The target is a bacterial DUF2087 domain-containing protein, or possibly one domain of it, and the binder is a 93-residue minibinder.

Target sequence: MDDALKPYLDAESRITRWPTRKMKQDRAPLLAYLAAKFALGTFYNEKQVNELLKQWHTFEDWALLRRELIEQGYLQRNANGQAYWRTPGEKAYQDKEF

Starting binder: MSFAEKFPDSGDLKIEGVGESENAAMARATLRGLVIVVVRQAKKIVIQIYVKPIGEEEWFIFVIPKEKFEKMSFEDVLKVLKKKAEKVLELLQ

Backbone model:
Amino acid sequence: MDDALKPYLDAESRITRWPTRKMKQDRAPLLAYLAAKFALGTFYNEKQVNELLKQWHTFEDWALLRRELIEQGYLQRNANGQAYWRTPGEKAYQDKEF
Amino acid sequence: MSFAEKFPDSGDLKIEGVGESENAAMARATLRGLVIVVVRQAKKIVIQIYVKPIGEEEWFIFVIPKEKFEKMSFEDVLKVLKKKAEKVLELLQ
Repeated sequence: MDDALKPYLDAESRITRWPTRKMKQDRAPLLAYLAAKFALGTFYNEKQVNELLKQWHTFEDWALLRRELIEQGYLQRNANGQAYWRTPGEKAYQDKEF
Repeated sequence: MSFAEKFPDSGDLKIEGVGESENAAMARATLRGLVIVVVRQAKKIVIQIYVKPIGEEEWFIFVIPKEKFEKMSFEDVLKVLKKKAEKVLELLQ
């Protein structure tokens, strides 16, 4: 999985292109990489999501990336679109249980 | 009641945000200087009480079965959050 990302990253660790239909198996690792840039437990509005995505890709299509993150379940969104949050993995909360 | 309806502002509990989608829900609140994040997962509700800024990954967690949480009023939820926050504050002394 990490090796699948290398062709897509520049020297500043930004994603440089969206995988074509023939290479769509690379999309999930790319979306997981982008999702990890969002803090768990944090609400973002759409502008904040767009600005974070602008930091981590170069091809000026944050609308595509935001849609894919939502559709593939890496981000969650309220029905009215005012709040986004990163989907936690179930194991993310197991390390410090009392 | 819905997930969001369990988290009204109440006394010193300040709700910073509540999000609910088809399959997930999260509430973020502040109580007595602690940041509390409540997450609905498939079979459980996870309450995280952060002792440092989120992203430094120092927190206490408490788990409630989803079925139990669904039967709780907002007063029940508030009582649990206050009790767990008090426990966390005691542990930090």

The site combines a target loop, L40 to F43, with strand residues Q76 and W85 and the loops beside them. The starting binder lays its strands across this surface and also reaches the target's C-terminal residues. All structures and binding changes here come from a computational model, and none is measured. Each trial modifies the best design so far, called the working design, and is compared with it. Substitutions always refer to the binder.

## Trial 1

G19->I with Q41->R likely makes a far looser binder. In the first strand, G19 lies lightly against target F43, N78 and W85, while Q41, in the third, rests on target Y93. The variant has no reliable modelled pose. Isoleucine may crowd a space that suits glycine, though arginine could also be responsible. The working design stands.

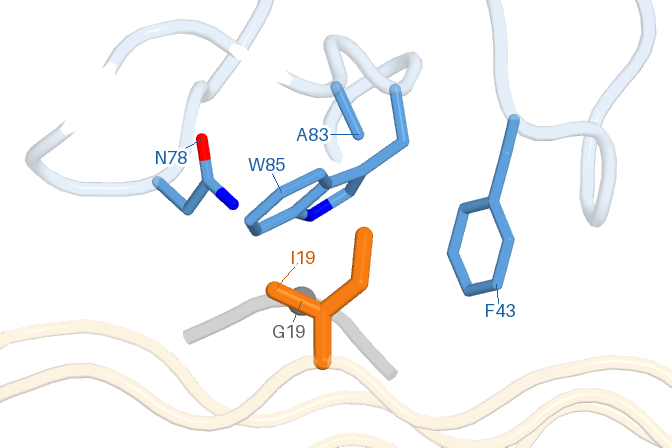
G19->I near target F43, N78 and W85, with the old side chain gray, the new one orange and target residues blue. Here and below, any dashes link polar atoms that lie close in one sampled model; the text follows the consensus of the predictions, so the two can differ.

## Trial 2

After V39->Y, Y50->F and I61->V, the binder is predicted to hold the target more tightly. In the third strand, V39 rests on target Y93, whereas Y39 hydrogen-bonds to the backbone of target G41 and lies against P88. Tyrosine plausibly helps by offering both a hydroxyl and a flat ring. Position 50 has no stable contact either way, and V61 gives up the packing of I61 on target Y93 and K96. Their separate effects are unknown, and all three carry forward.

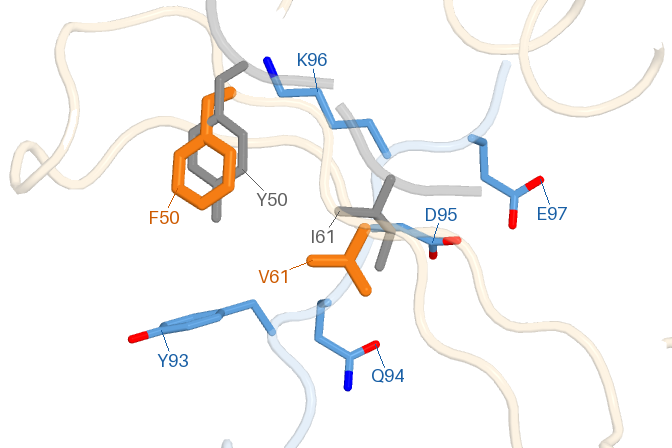
I61->V and Y50->F, with target Y93 to K96 and E97.

## Trial 3

With V46->A and K52->R, computed binding is stronger. Neither fourth-strand position contacts the target steadily, before or after, but the pose shifts. Binder Q41 and F50 settle against target P88, while binder E20 loses its backbone hydrogen bond to target N78. The benefit appears indirect, perhaps arising from the new seating. Both substitutions join the working design.

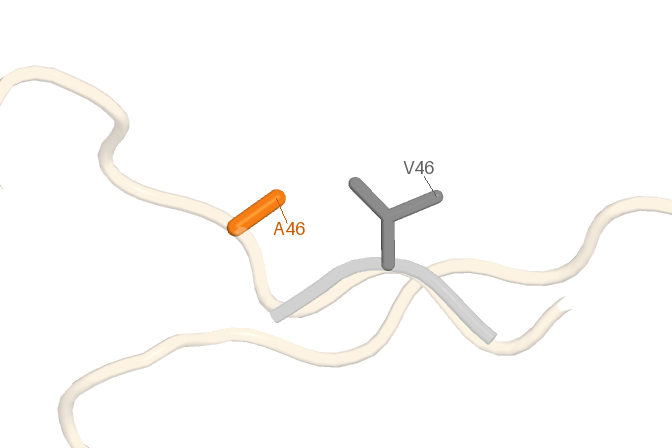
V46->A, with no target residue close enough to be drawn.

## Trial 4

Following K44->Q and F50->M, the target is expected to be bound less well. Loop residue K44 has no stable contact, and Q44 only grazes target E90. M50 meets target L40 in place of P88. An aromatic ring may fit against the proline better than a flexible chain does. Neither is kept.

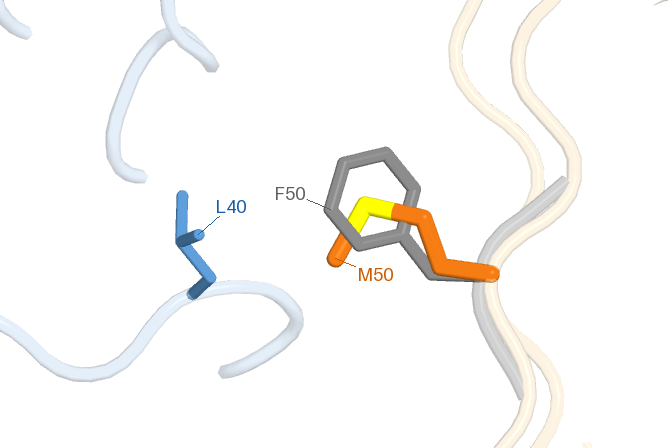
F50->M beside target L40.

## Trial 5

The model estimates that G17->L with Y39->F diminishes binding. First-strand L17 turns a glancing contact with target F43 into packing. F39 meets target L40, W85 and P88 but lacks the hydroxyl to bond to G41. The added nonpolar contact apparently does not repay that loss, although leucine may have its own cost. Both are dropped.

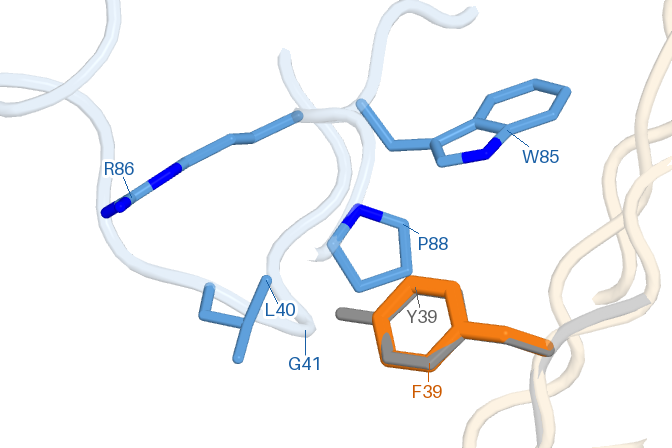
Y39->F among target L40, G41, W85 and P88.

## Trial 6

Together, A27->L, V37->I and Q41->D likely loosen binding. Position 27 has no stable contact, and I37 rests on target G41 as valine does. The shorter, charged D41 leaves target P88 and just brushes T87. Binder M26 also loses target T42, and Y39 loses its hydrogen bond, so the disturbance seems to spread along the interface. None is retained.

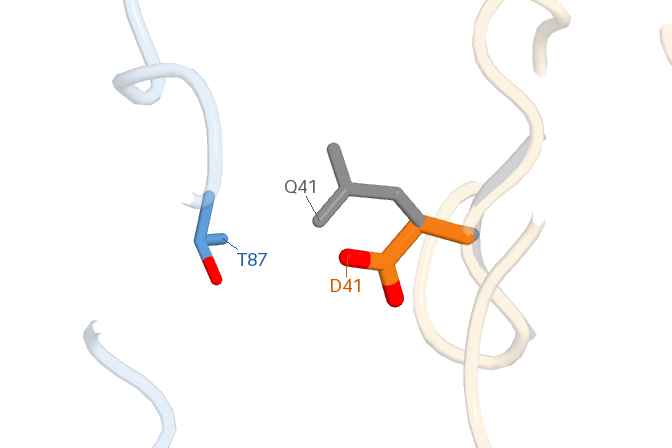
Q41->D beside target T87.

## Trial 7

After A25->K and M26->Q, the modelled hold is much looser. Position 25 only skims target W85 in either form. In the second strand, M26 lies against target G41, T42, F43 and W85. Q26 loses T42, and binder Q41 loses target P88. A polar amide probably suits this aromatic patch less than methionine does. The pair is discarded.

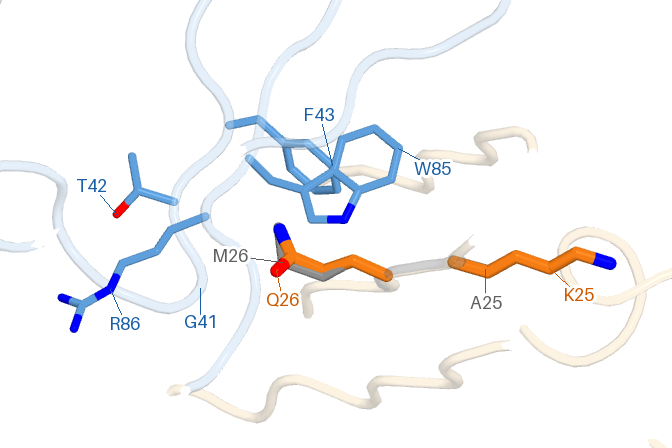
M26->Q and A25->K near target G41, T42, F43 and W85.

## Trial 8

With Y39->V, Q41->Y and K43->R, predicted binding is far weaker. V39 has neither the bond to target G41 nor the packing on P88, and binder M26 loses target T42. Y41 reaches target T87 and P88, while loop position 43 makes no stable contact. A tyrosine at 41 does not appear to replace the one at 39. The working design is unchanged.

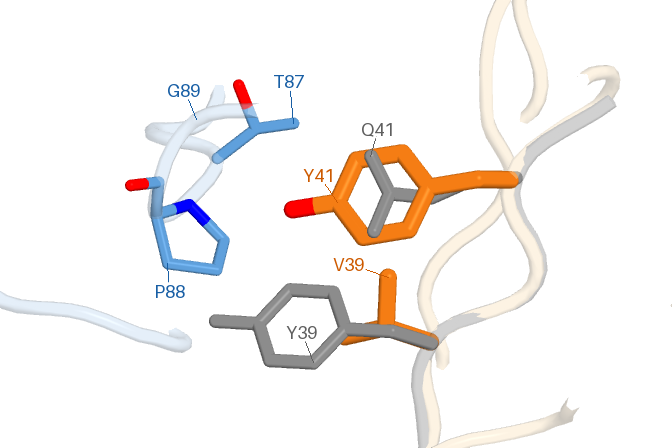
Y39->V and Q41->Y near target T87 and P88.

## Trial 9

Following L31->Y and Y39->V, the target is predicted to be held less well. Position 31 has no steady contact before or after. V39 reaches target P88 this time but cannot hydrogen-bond through its side chain to G41. Binder M26 loses target T42 and Q41 loses P88, suggesting that Y39 helps seat other residues. Neither substitution is kept.

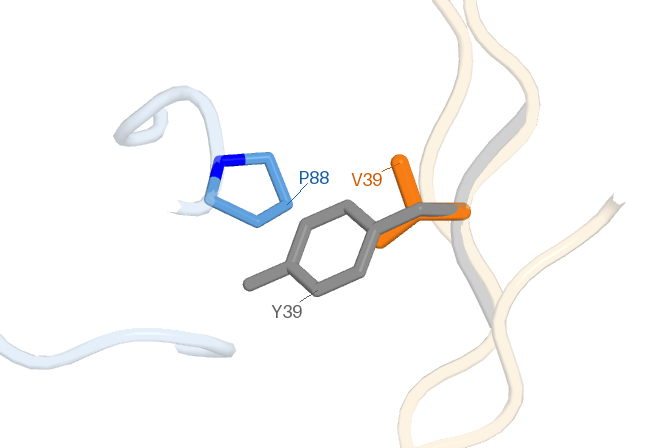
Y39->V beside target P88.

## Trial 10

The model estimates that M26->L, Q41->L and K44->Y greatly reduce binding. L26 keeps target G41, F43 and W85 but misses T42. L41 extends from target P88 to E90 and Y93, which Y44 grazes. Binder A42 gains a backbone hydrogen bond to target E90, while F50 leaves P88. These new peripheral contacts seem not to offset the central losses. All are dropped.

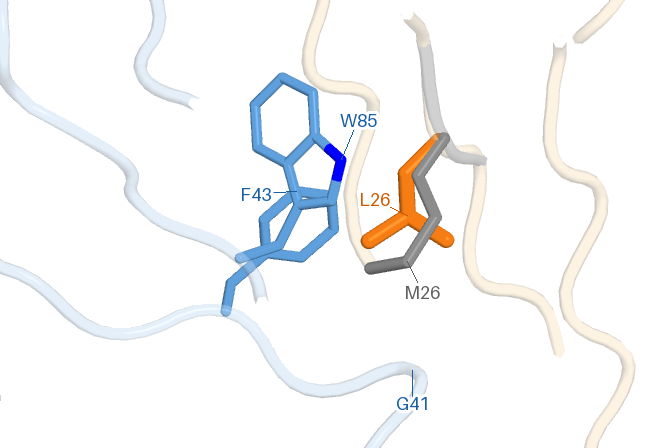
M26->L against target G41, F43 and W85.

## Trial 11

N23->F, A25->M and R28->K likely give a looser binder. Positions 23 and 25 still only brush target Q76 and W85, respectively. Second-strand K28 preserves the arginine's hydrogen bond to the target G41 backbone and adds packing there. The contacts do not explain the decline, and none is carried forward.

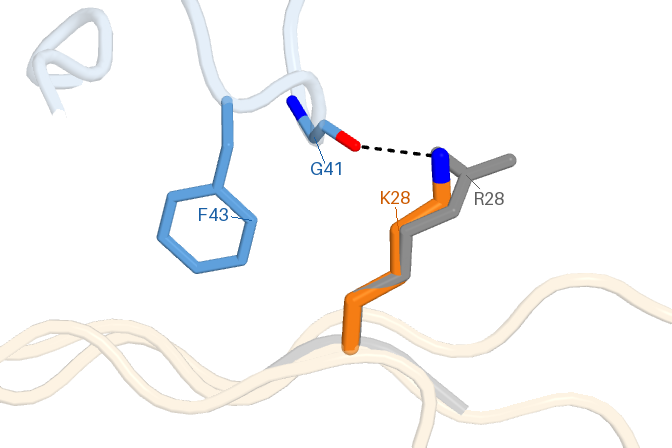
R28->K near target G41 and F43.

## Trial 12

After E20->I, A24->F and A42->V, the computed hold is looser. I20 restores the backbone hydrogen bond to target N78, and position 42 still lacks stable contact. F24 extends beyond target Q76, the alanine's partner, to T87 and P88. Binder Q41 and F50 both lose P88, so the new ring may displace them. The set is discarded.

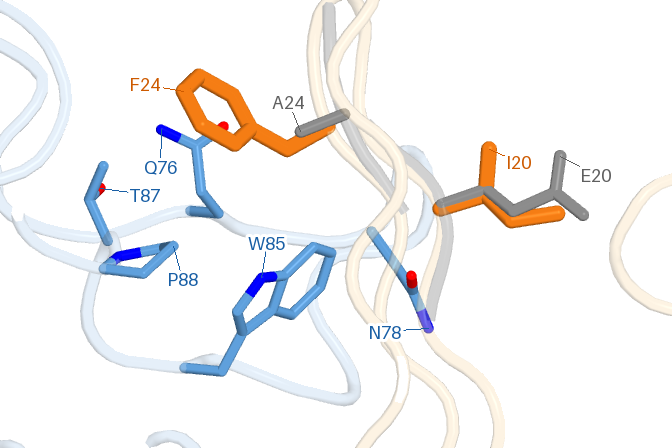
A24->F and E20->I near target Q76, N78, T87 and P88.

## Trial 13

With Y39->P, A42->S and K43->R, modelled binding is much weaker. The two loop positions make no stable contact. P39 meets target P88 but loses the G41 bond, and proline can distort a strand. The pose shifts, taking binder M26 off target T42, and Q41 and F50 off P88. None is retained.

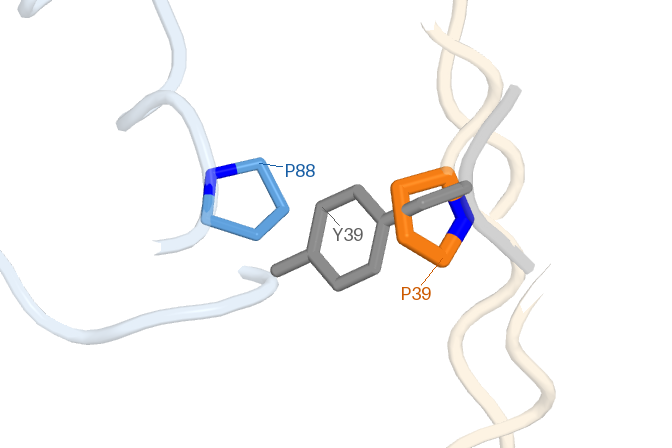
Y39->P beside target P88.

## Trial 14

Following V18->A and A25->Q, the target is expected to be bound more weakly. These strand positions only graze target F43 and W85, respectively, before and after, so the contacts offer no explanation. Losing valine, which favors strands, might affect the binder's own fold. Both are dropped.

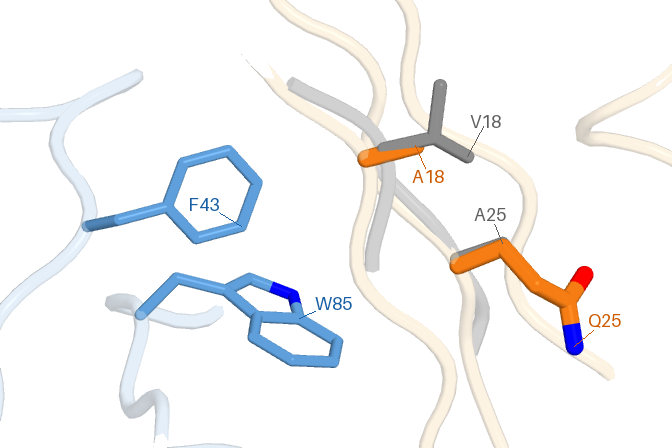
V18->A and A25->Q near target F43 and W85.

## Trial 15

The model estimates that E20->R, A42->V and K44->R leave binding about the same. R20 skims target R77, N78, A79 and W85 as glutamate does, and V42 has no stable contact. R44 gains packing on target E90, and binder V63 on Y93. These margins appear tolerant, even of a charge reversal. The working design stands.

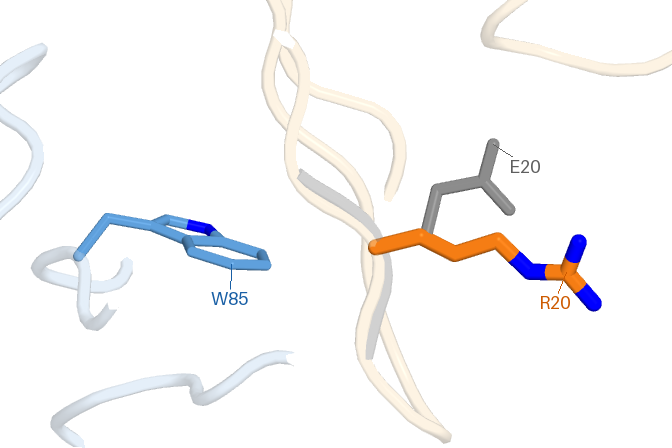
E20->R near target W85.

## Trial 16

N23->T, M26->K and Y39->F likely loosen binding greatly. N23 only brushes target Q76, but the other substitutions put a charge where methionine meets target F43 and W85 and remove the hydroxyl facing G41. Either could matter, but no dependable pose emerges to show new contacts. None is kept.

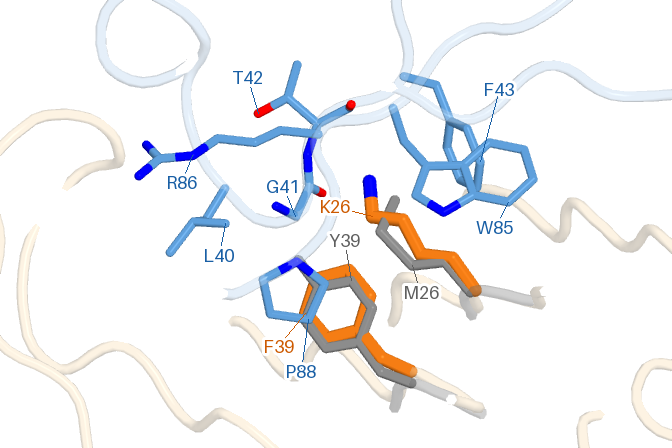
M26->K and Y39->F, overlaid on the earlier pose near target G41, T42, F43, W85 and P88.

## Trial 17

After R28->E and Q41->P, the predicted hold is far looser. R28 bonds to the target G41 backbone and Q41 rests on P88, whereas the variant cannot be placed reliably. Glutamate cannot donate a hydrogen bond as arginine and lysine can, and proline may disrupt the third strand. Both are discarded.

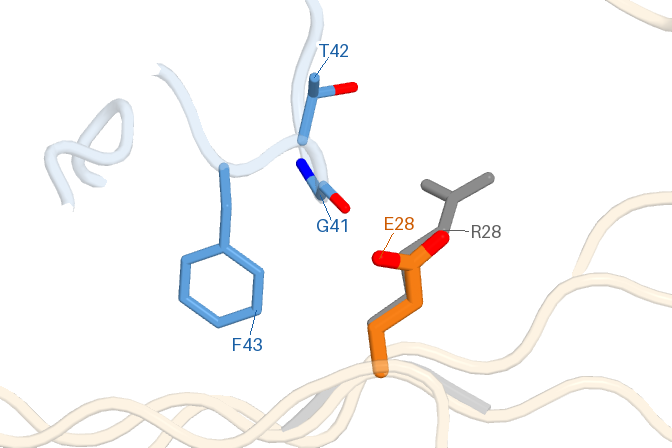
R28->E, overlaid on the earlier pose near target G41, T42 and F43.

## Trial 18

With N23->G, M26->I and F50->R, computed binding is weaker. G23 loses a faint contact with target Q76, and R50 trades target P88 for L40. I26 keeps target G41, F43 and W85 but misses T42, as glutamine and leucine do. Methionine's long, unbranched, nonpolar chain may span this patch best. None is carried forward.

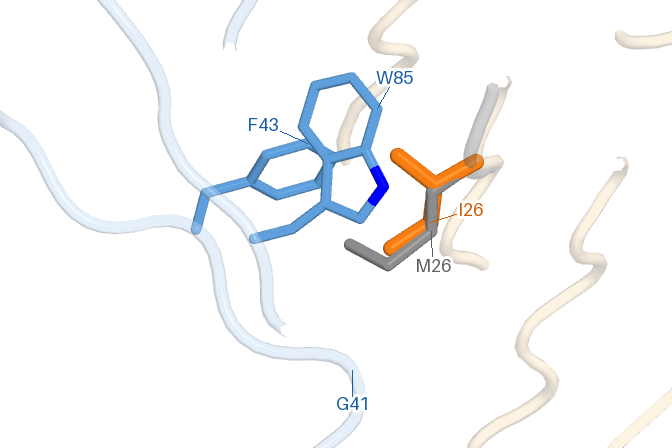
M26->I against target G41, F43 and W85.

## Final design

The best design comes from trial 3 and carries V39->Y, V46->A, Y50->F, K52->R and I61->V. It is predicted to bind far better than the starting binder, with a confidently modelled interface.

Final binder: MSFAEKFPDSGDLKIEGVGESENAAMARATLRGLVIVVYRQAKKIAIQIFVRPIGEEEWFVFVIPKEKFEKMSFEDVLKVLKKKAEKVLELLQ

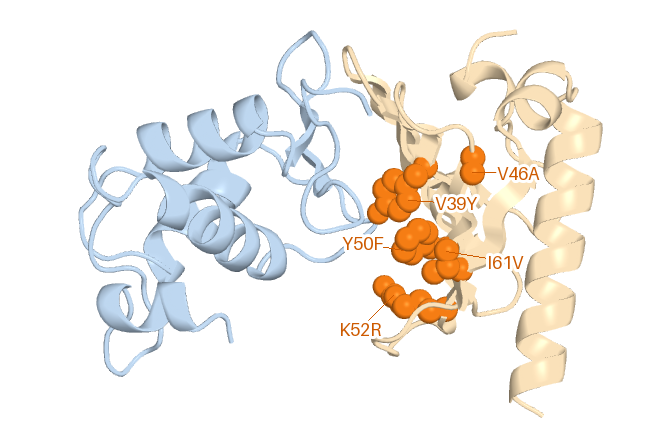
The final complex, with the target pale blue, the binder pale orange and side chains that differ from the start as orange spheres.

## What the target wants

The predictions favor a binder sheet that covers the target's G41 loop, W85 and P88. Because substitutions come in groups, each preference is an inference. Binder position 26 suits methionine, which spans target G41, T42, F43 and W85. Position 39 suits tyrosine, which bonds to the G41 backbone and packs on P88, and position 28 suits a long hydrogen-bond donor, preferably arginine, aimed at the same glycine. Binder Q41 and aromatic F50 add cover on P88. Around them, binder S21 bonds to target Q76 and rests on W85, small A24 meets Q76, V37 meets G41, and W59 meets L40.

The predictions disfavor polar or branched replacements for M26, loss of the Y39 hydroxyl, an acid at 28 and proline in the third strand. Bulk at 19 or 24 is also suspect. Above all, they argue against gaining contacts at the margins at the expense of those with target G41, T42 and P88.